Client: What is the target, and where does the binder sit?

Consultant: It is a CysO-cysteine peptidase from Planctomycetota. The site combines helices and neighboring loops, with hydrophobic side chains flanked by charged ones.

Client: Here is the target: MLCIDKDKLSEIEKEARQSYPVECCGLLLGTNTSEKKVIEVRSIRNTNTERSHDRYEIEGREFIKADKEAARKGLQIIGIYHSHPDHPAIPSDFDTEHAWCGYSYLIAAVENGIKIEIRSWVFDDEKKVFQEEEINES

And the starting minibinder, 90 residues long: QNNGRMIRFTGPRGLILLIQRNAEDPSLFTVYWRVDEESLGKQGYEEVPNDSYDPDYSRKVWTEDELRESMEDLDASPEAIDKIIELAKQ

The predicted pose of the binder on its target:
Amino acid sequence: MLCIDKDKLSEIEKEARQSYPVECCGLLLGTNTSEKKVIEVRSIRNTNTERSHDRYEIEGREFIKADKEAARKGLQIIGIYHSHPDHPAIPSDFDTEHAWCGYSYLIAAVENGIKIEIRSWVFDDEKKVFQEEEINES
Amino acid sequence: QNNGRMIRFTGPRGLILLIQRNAEDPSLFTVYWRVDEESLGKQGYEEVPNDSYDPDYSRKVWTEDELRESMEDLDASPEAIDKIIELAKQ
């Protein structure tokens, strides 16, 4: 289960609309004790220039910087978000090939640049598939 | 026939770098990176086989300065950074 405030979801929705038809991406920062709780969202530039409409890529140095900054605040990276312009909020084959076990993968589908659907997924390393994760919005 | 040594650096919070001299430009480094929860509490570095990466790793090409900065951000000592780069250049 991923716990996230409505304000944080609204930030992601706004970015997904503003980025349309290009995929946006970023990091979910928070705590992961008995449940994952998103405290902060951090937009990261999508560096996939060849397939930017249906793929994302996060530069490793940006990830490492965000990890260090989160640790200073007593937080950790608990997930990744990205948008799917004109595609369902379901992990692609590309997303599956690059998934890390334990992270939440929050996908914001943006239909025609307007209609938003958000779903969250966690990769099951034993079964090698994503399983849908409940979002607890507060 | 080996195109350089591969060094695994394990940082905090499960961050792993696999570091190798770039085959196309020896002044650069090929870096494979990932997060692996099984690596928590196992910080350090060691030489590993050149095929130690898998699909969970992302691949990037970094300059020496970029690599040094990233390892500093992952709490590596200056001495460890110097040694890792020395080994990867052999």

Consultant: All structures and outcomes here come from computation, not experiment. Each variant is built on the running best and compared with it.

Client: Does W33V+W62Y make this a weaker binder? Binder Trp33 rests on target Gly60, Phe63 and Trp100; binder Trp62 hydrogen-bonds to target Glu59 and lies against Gly60 and Arg61.

Consultant: Not weaker, just about equivalent in the prediction, so the start stays. Val33 touches target Gly60 and Ile64, while Tyr62 contacts target Arg61 and hydrogen-bonds to its backbone. Binder Tyr57 gains target His98 and binder Arg34 loses Trp100, so gains may offset losses.

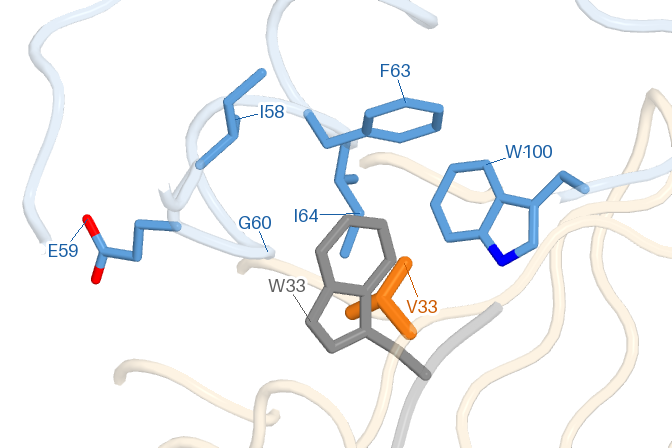
W33V near target Gly60, Phe63, Ile64 and Trp100, with the old side chain gray, the new orange and target residues blue. Only one of the repeated predictions is pictured each time, with dashes for its possible hydrogen bonds; the text follows the consensus of the predictions, so the two can differ.

Client: Binder Glu66 forms a salt bridge with target Arg61. E66R: keep or toss?

Consultant: Toss; predicted binding worsens sharply. No reliable pose emerges. Facing positive charges might be costly in this particular sequence, but that is tentative.

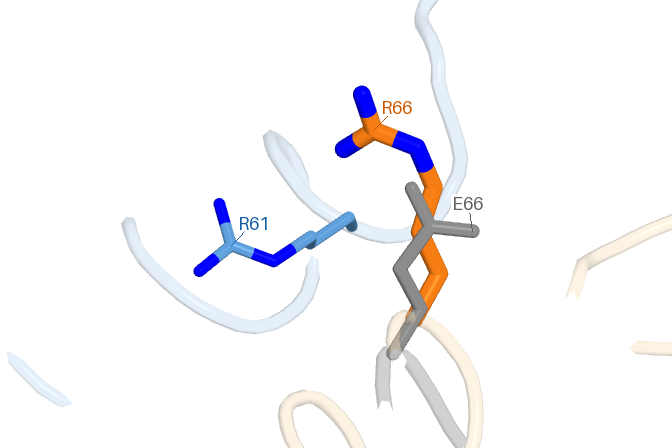
E66R beside target Arg61.

Client: Binder Leu74 leans on target Ile64. Would you expect L74R to loosen the hold?

Consultant: Yes, the modelled hold loosens greatly, and the binder's placement is uncertain. A charged group probably makes a poor partner for hydrophobic isoleucine.

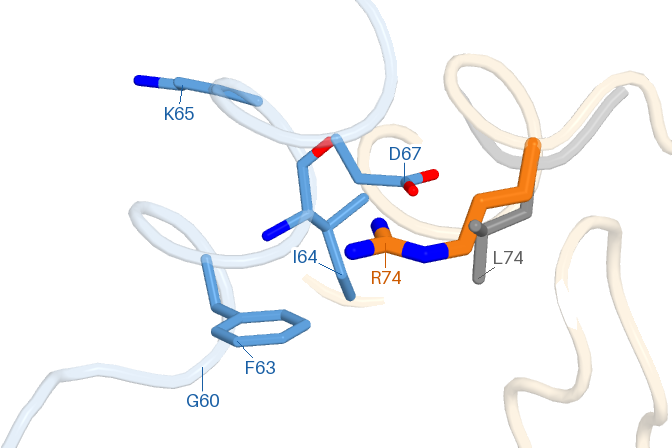
L74R overlaid on the earlier pose, near target Phe63, Ile64 and Lys65.

Client: Is R13D+W62H predicted to bind more strongly? Binder Arg13 salt-bridges target Asp67 and touches Ala71; binder Trp62 covers target Glu59 through Arg61.

Consultant: No, it appears to bind far more weakly, without a dependable pose. Aspartate could repel Asp67 and histidine offers less surface, but their effects cannot be separated here.

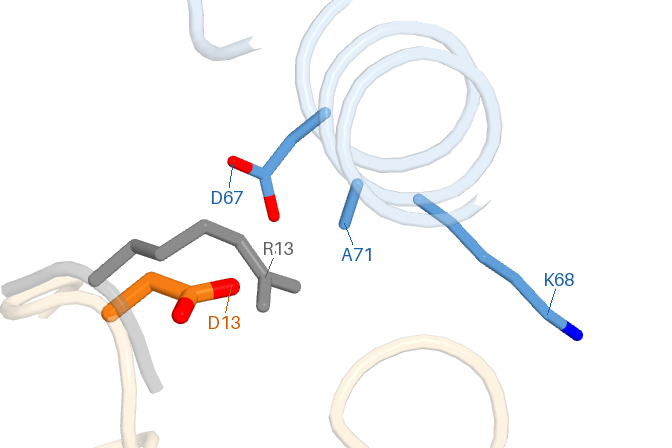
R13D overlaid on the earlier pose, near target Asp67, Lys68 and Ala71.

Client: Explain briefly how E66L changes binding, given binder Glu66's salt bridge to target Arg61.

Consultant: It leaves predicted binding about as is, so Glu66 stays. Leucine still lies against Arg61, binder Glu69 joins it, and binder Asp73 forms its own bridge to that arginine, plausibly compensating.

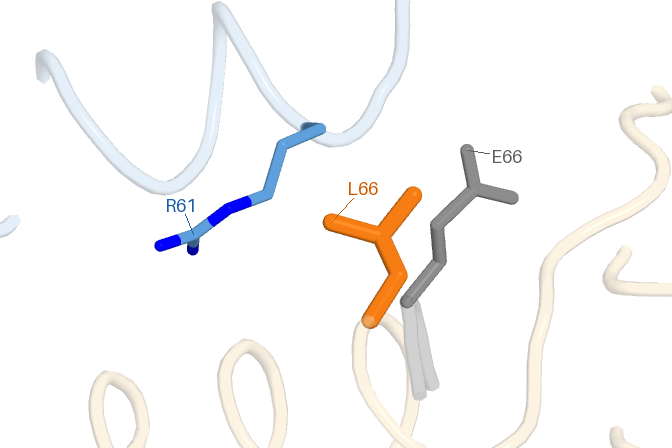
E66L beside target Arg61.

Client: Binder Leu15 sits on a strand against target Phe63 and Asp67. What happens with L15Y?

Consultant: Predicted binding deteriorates, and the model cannot place the binder confidently. Tyrosine's ring may be too bulky for that space.

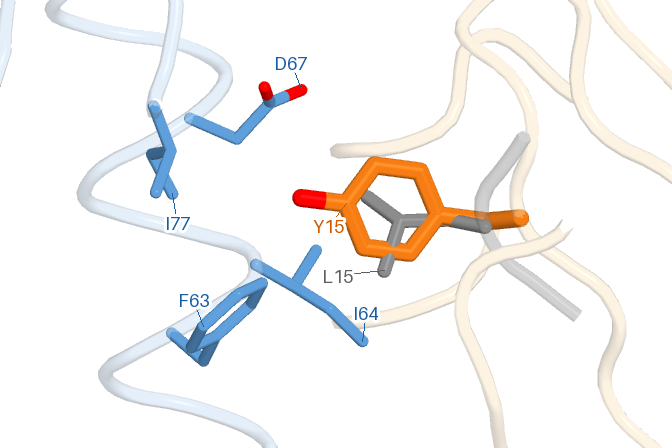
L15Y among target Phe63, Ile64, Asp67 and Ile77.

Client: I wonder whether R13K weakens binding, since binder Arg13 pairs with target Asp67.

Consultant: Yes, a much weaker binder is predicted, with no trustworthy pose. Lysine keeps the charge, so arginine's reach or its forked hydrogen-bonding group probably matters.

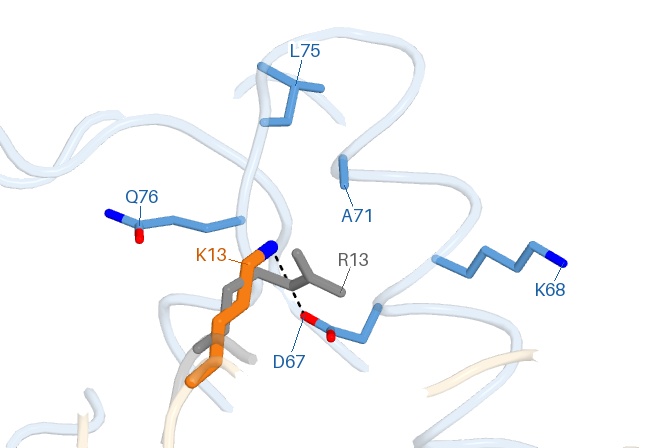
R13K near target Asp67, Lys68 and Ala71.

Client: Binder Leu17 only grazes target Ile64. Keep or toss L17F?

Consultant: Toss; computed binding is far worse, and no settled pose results. So slight a contact doesn't explain that, though a rigid ring might crowd the interface or the binder's own fold.

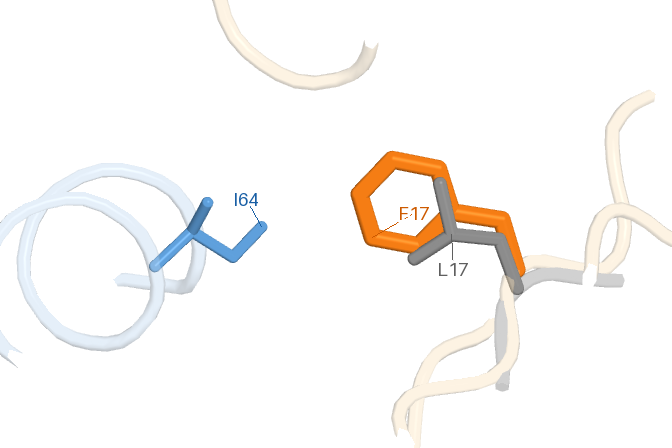
L17F beside target Ile64.

Client: Binder Lys60, on a strand, salt-bridges target Glu57. Would K60R loosen the hold?

Consultant: No, it is predicted to tighten it, and becomes the running best. Arg60 bridges both target Glu57 and Glu59, and hydrogen-bonds to target Thr47 and the Ile58 backbone. Engaging more of this loop likely helps.

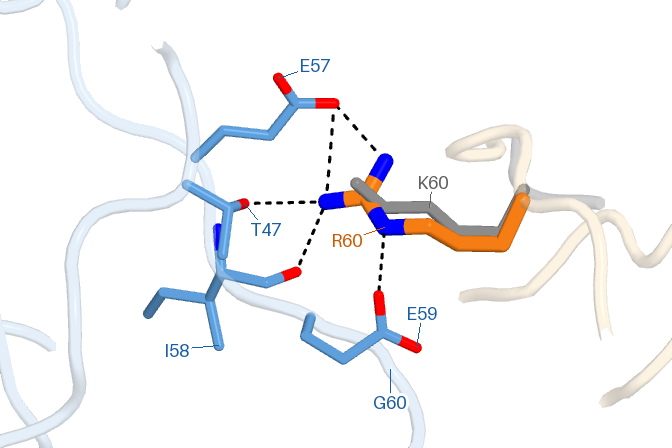
K60R among target Thr47, Glu57, Ile58 and Glu59.

Client: Is L15I+D56S predicted to bind more strongly? Binder Leu15 contacts target Phe63 and Asp67; binder Asp56 makes a backbone hydrogen bond to target Trp100 and lies near target Asp125.

Consultant: Yes, it appears to bind far more strongly, and both mutations carry forward. Ile15 keeps the same partners, Ser56 keeps the hydrogen bond, and binder Pro55 now meets target Glu97. Serine may relieve repulsion from Asp125 and isoleucine may fit better, but neither can be credited alone.

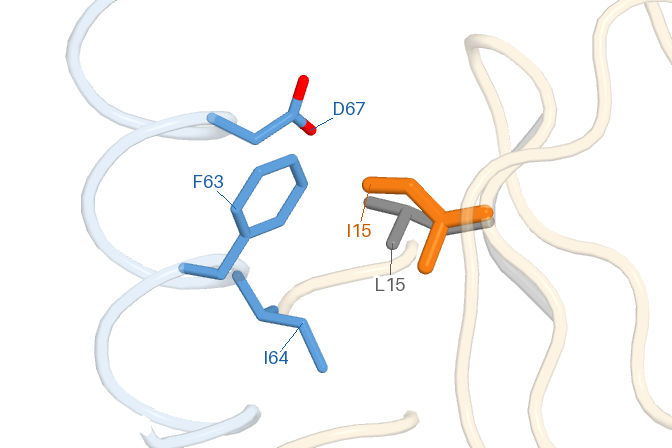
L15I near target Phe63, Ile64 and Asp67.

Client: Binder Arg34 lies against target Trp100. How does R34D change binding?

Consultant: It severely erodes predicted binding. Asp34 hydrogen-bonds to Trp100, but binder Ser56 loses its bond there and binder Pro55 leaves target Glu97. The long arginine seems to cover the ring while supporting that binder loop.

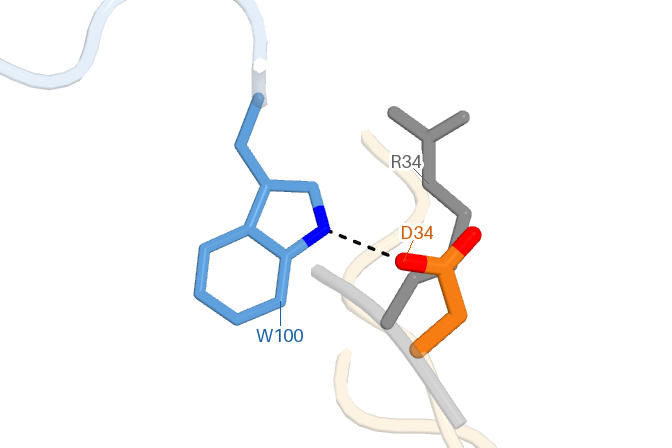
R34D beside target Trp100.

Client: What happens with R13V, at the binder loop position paired with target Asp67?

Consultant: Binding is expected to deteriorate greatly, with the pose unresolved. Short, uncharged valine cannot make the salt bridge, which again suggests a specific need for arginine.

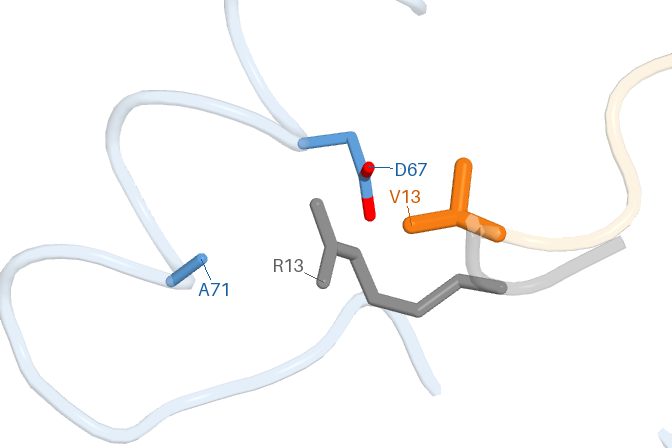
R13V near target Asp67 and Ala71.

Client: Binder Arg60 engages target Thr47, Glu57 and Glu59. Might R60N make a weaker binder?

Consultant: Not weaker; predicted stronger, in fact, making it the running best. Asn60 gives up the salt bridges but touches Glu59 and hydrogen-bonds to the backbone of target Gly60. Binder Pro55 adds a backbone hydrogen bond to target His98. A close polar fit may matter more here than charge.

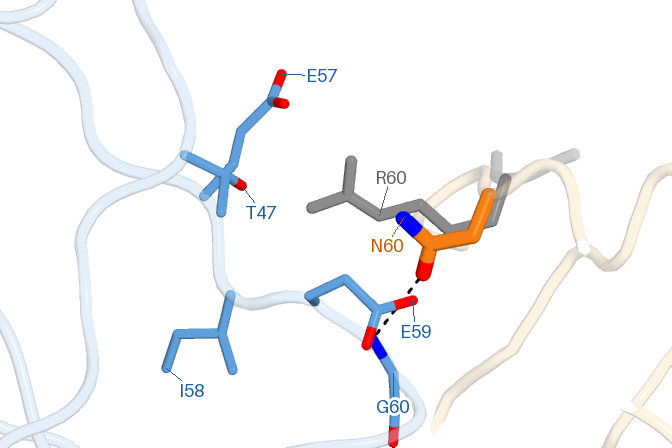
R60N among target Thr47, Glu57, Glu59 and Gly60.

Client: Binder Ile15 touches target Phe63 and Asp67, and binder Asn60 meets target Glu59 and Gly60. I15E+N60R: keep or toss?

Consultant: Toss; predicted binding falls steeply, leaving no credible pose. Arginine already ranks below asparagine at that position, and glutamate probably suits neither hydrophobic Phe63 nor acidic Asp67. Their shares of the loss are unclear.

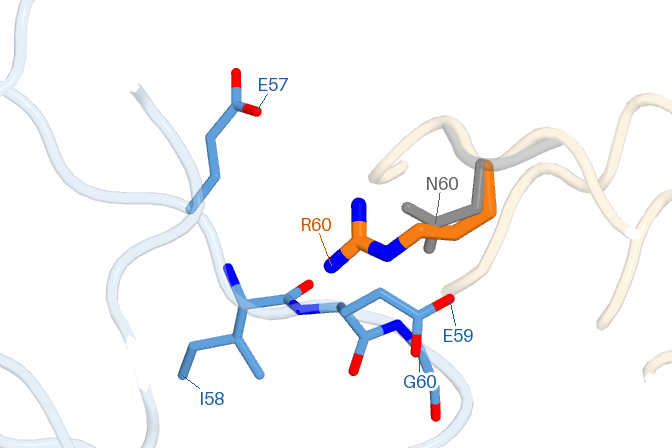
N60R overlaid on the earlier pose, near target Glu57, Glu59 and Gly60.

Client: Binder Asp73, on the helix, salt-bridges target Lys68. Would you expect D73F to loosen the hold?

Consultant: No, the modelled hold is essentially unchanged, and Asp73 stays. Phenylalanine spreads over target Ile64, Lys65 and Lys68, while binder Asp75 takes over the bridge, apparently an even trade.

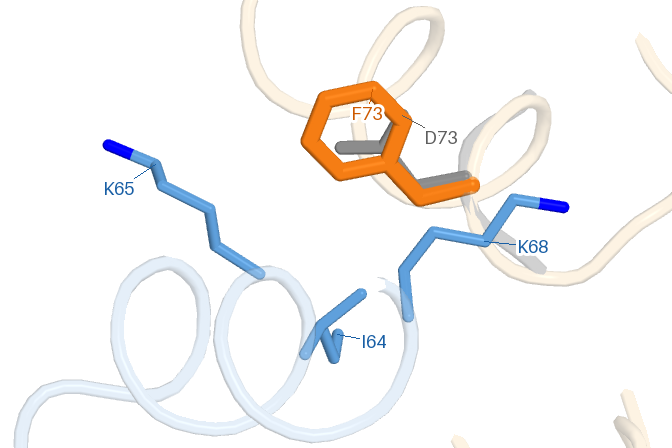
D73F near target Ile64, Lys65 and Lys68.

Client: In this running best, binder Glu66 still pairs with target Arg61. Is E66R predicted to bind more strongly here?

Consultant: No, it appears comparable and is not adopted. Arg66 lies against Arg61, which binder Asp73 now bridges, perhaps offsetting the charge. The contacts don't explain why the same mutation fares so much worse in the starting design.

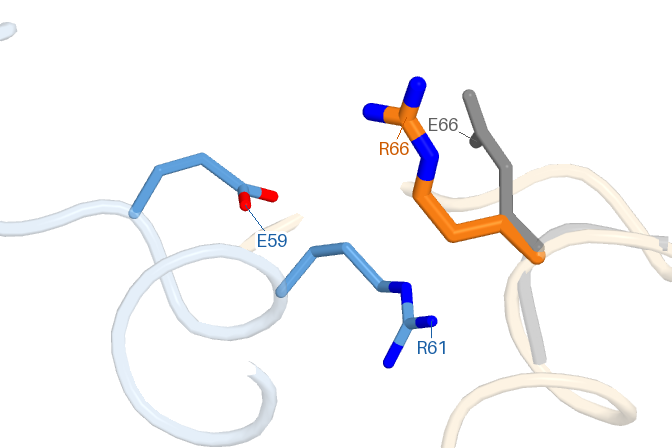
E66R near target Glu59 and Arg61.

Client: Which design comes out best overall?

Consultant: The one carrying L15I+D56S+K60N, predicted to bind far better than the start: QNNGRMIRFTGPRGIILLIQRNAEDPSLFTVYWRVDEESLGKQGYEEVPNDSYDPSYSRNVWTEDELRESMEDLDASPEAIDKIIELAKQ

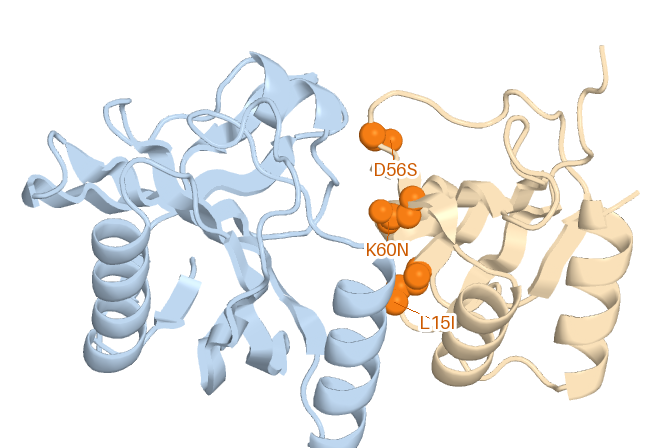
The final complex, with the target pale blue, the binder pale orange and side chains that differ from the start as orange spheres.

Client: So what does this target want from a binder?

Consultant: The predictions favor a hydrophobic center: binder Ile15, Trp33 and Val35 around target Phe63, binder Leu74 on target Ile64, and binder residues 33 to 35, including the long Arg34, over target Trp100. Around that, they favor arginine specifically at binder position 13 for target Asp67, and asparagine at 60 for the backbone of target Gly60. Neutral Ser56, near target Asp125, is favored together with Ile15.

Binder positions 66 and 73 are more flexible where neighboring acids can take over their salt bridges, although arginine at 66 depends on the rest of the sequence. Valine at 33 with tyrosine at 62 is also tolerated. The predictions disfavor tyrosine at 15, phenylalanine at 17, arginine at 74, aspartate at 34 and, on evidence from paired mutations only, acids at 13 or 15.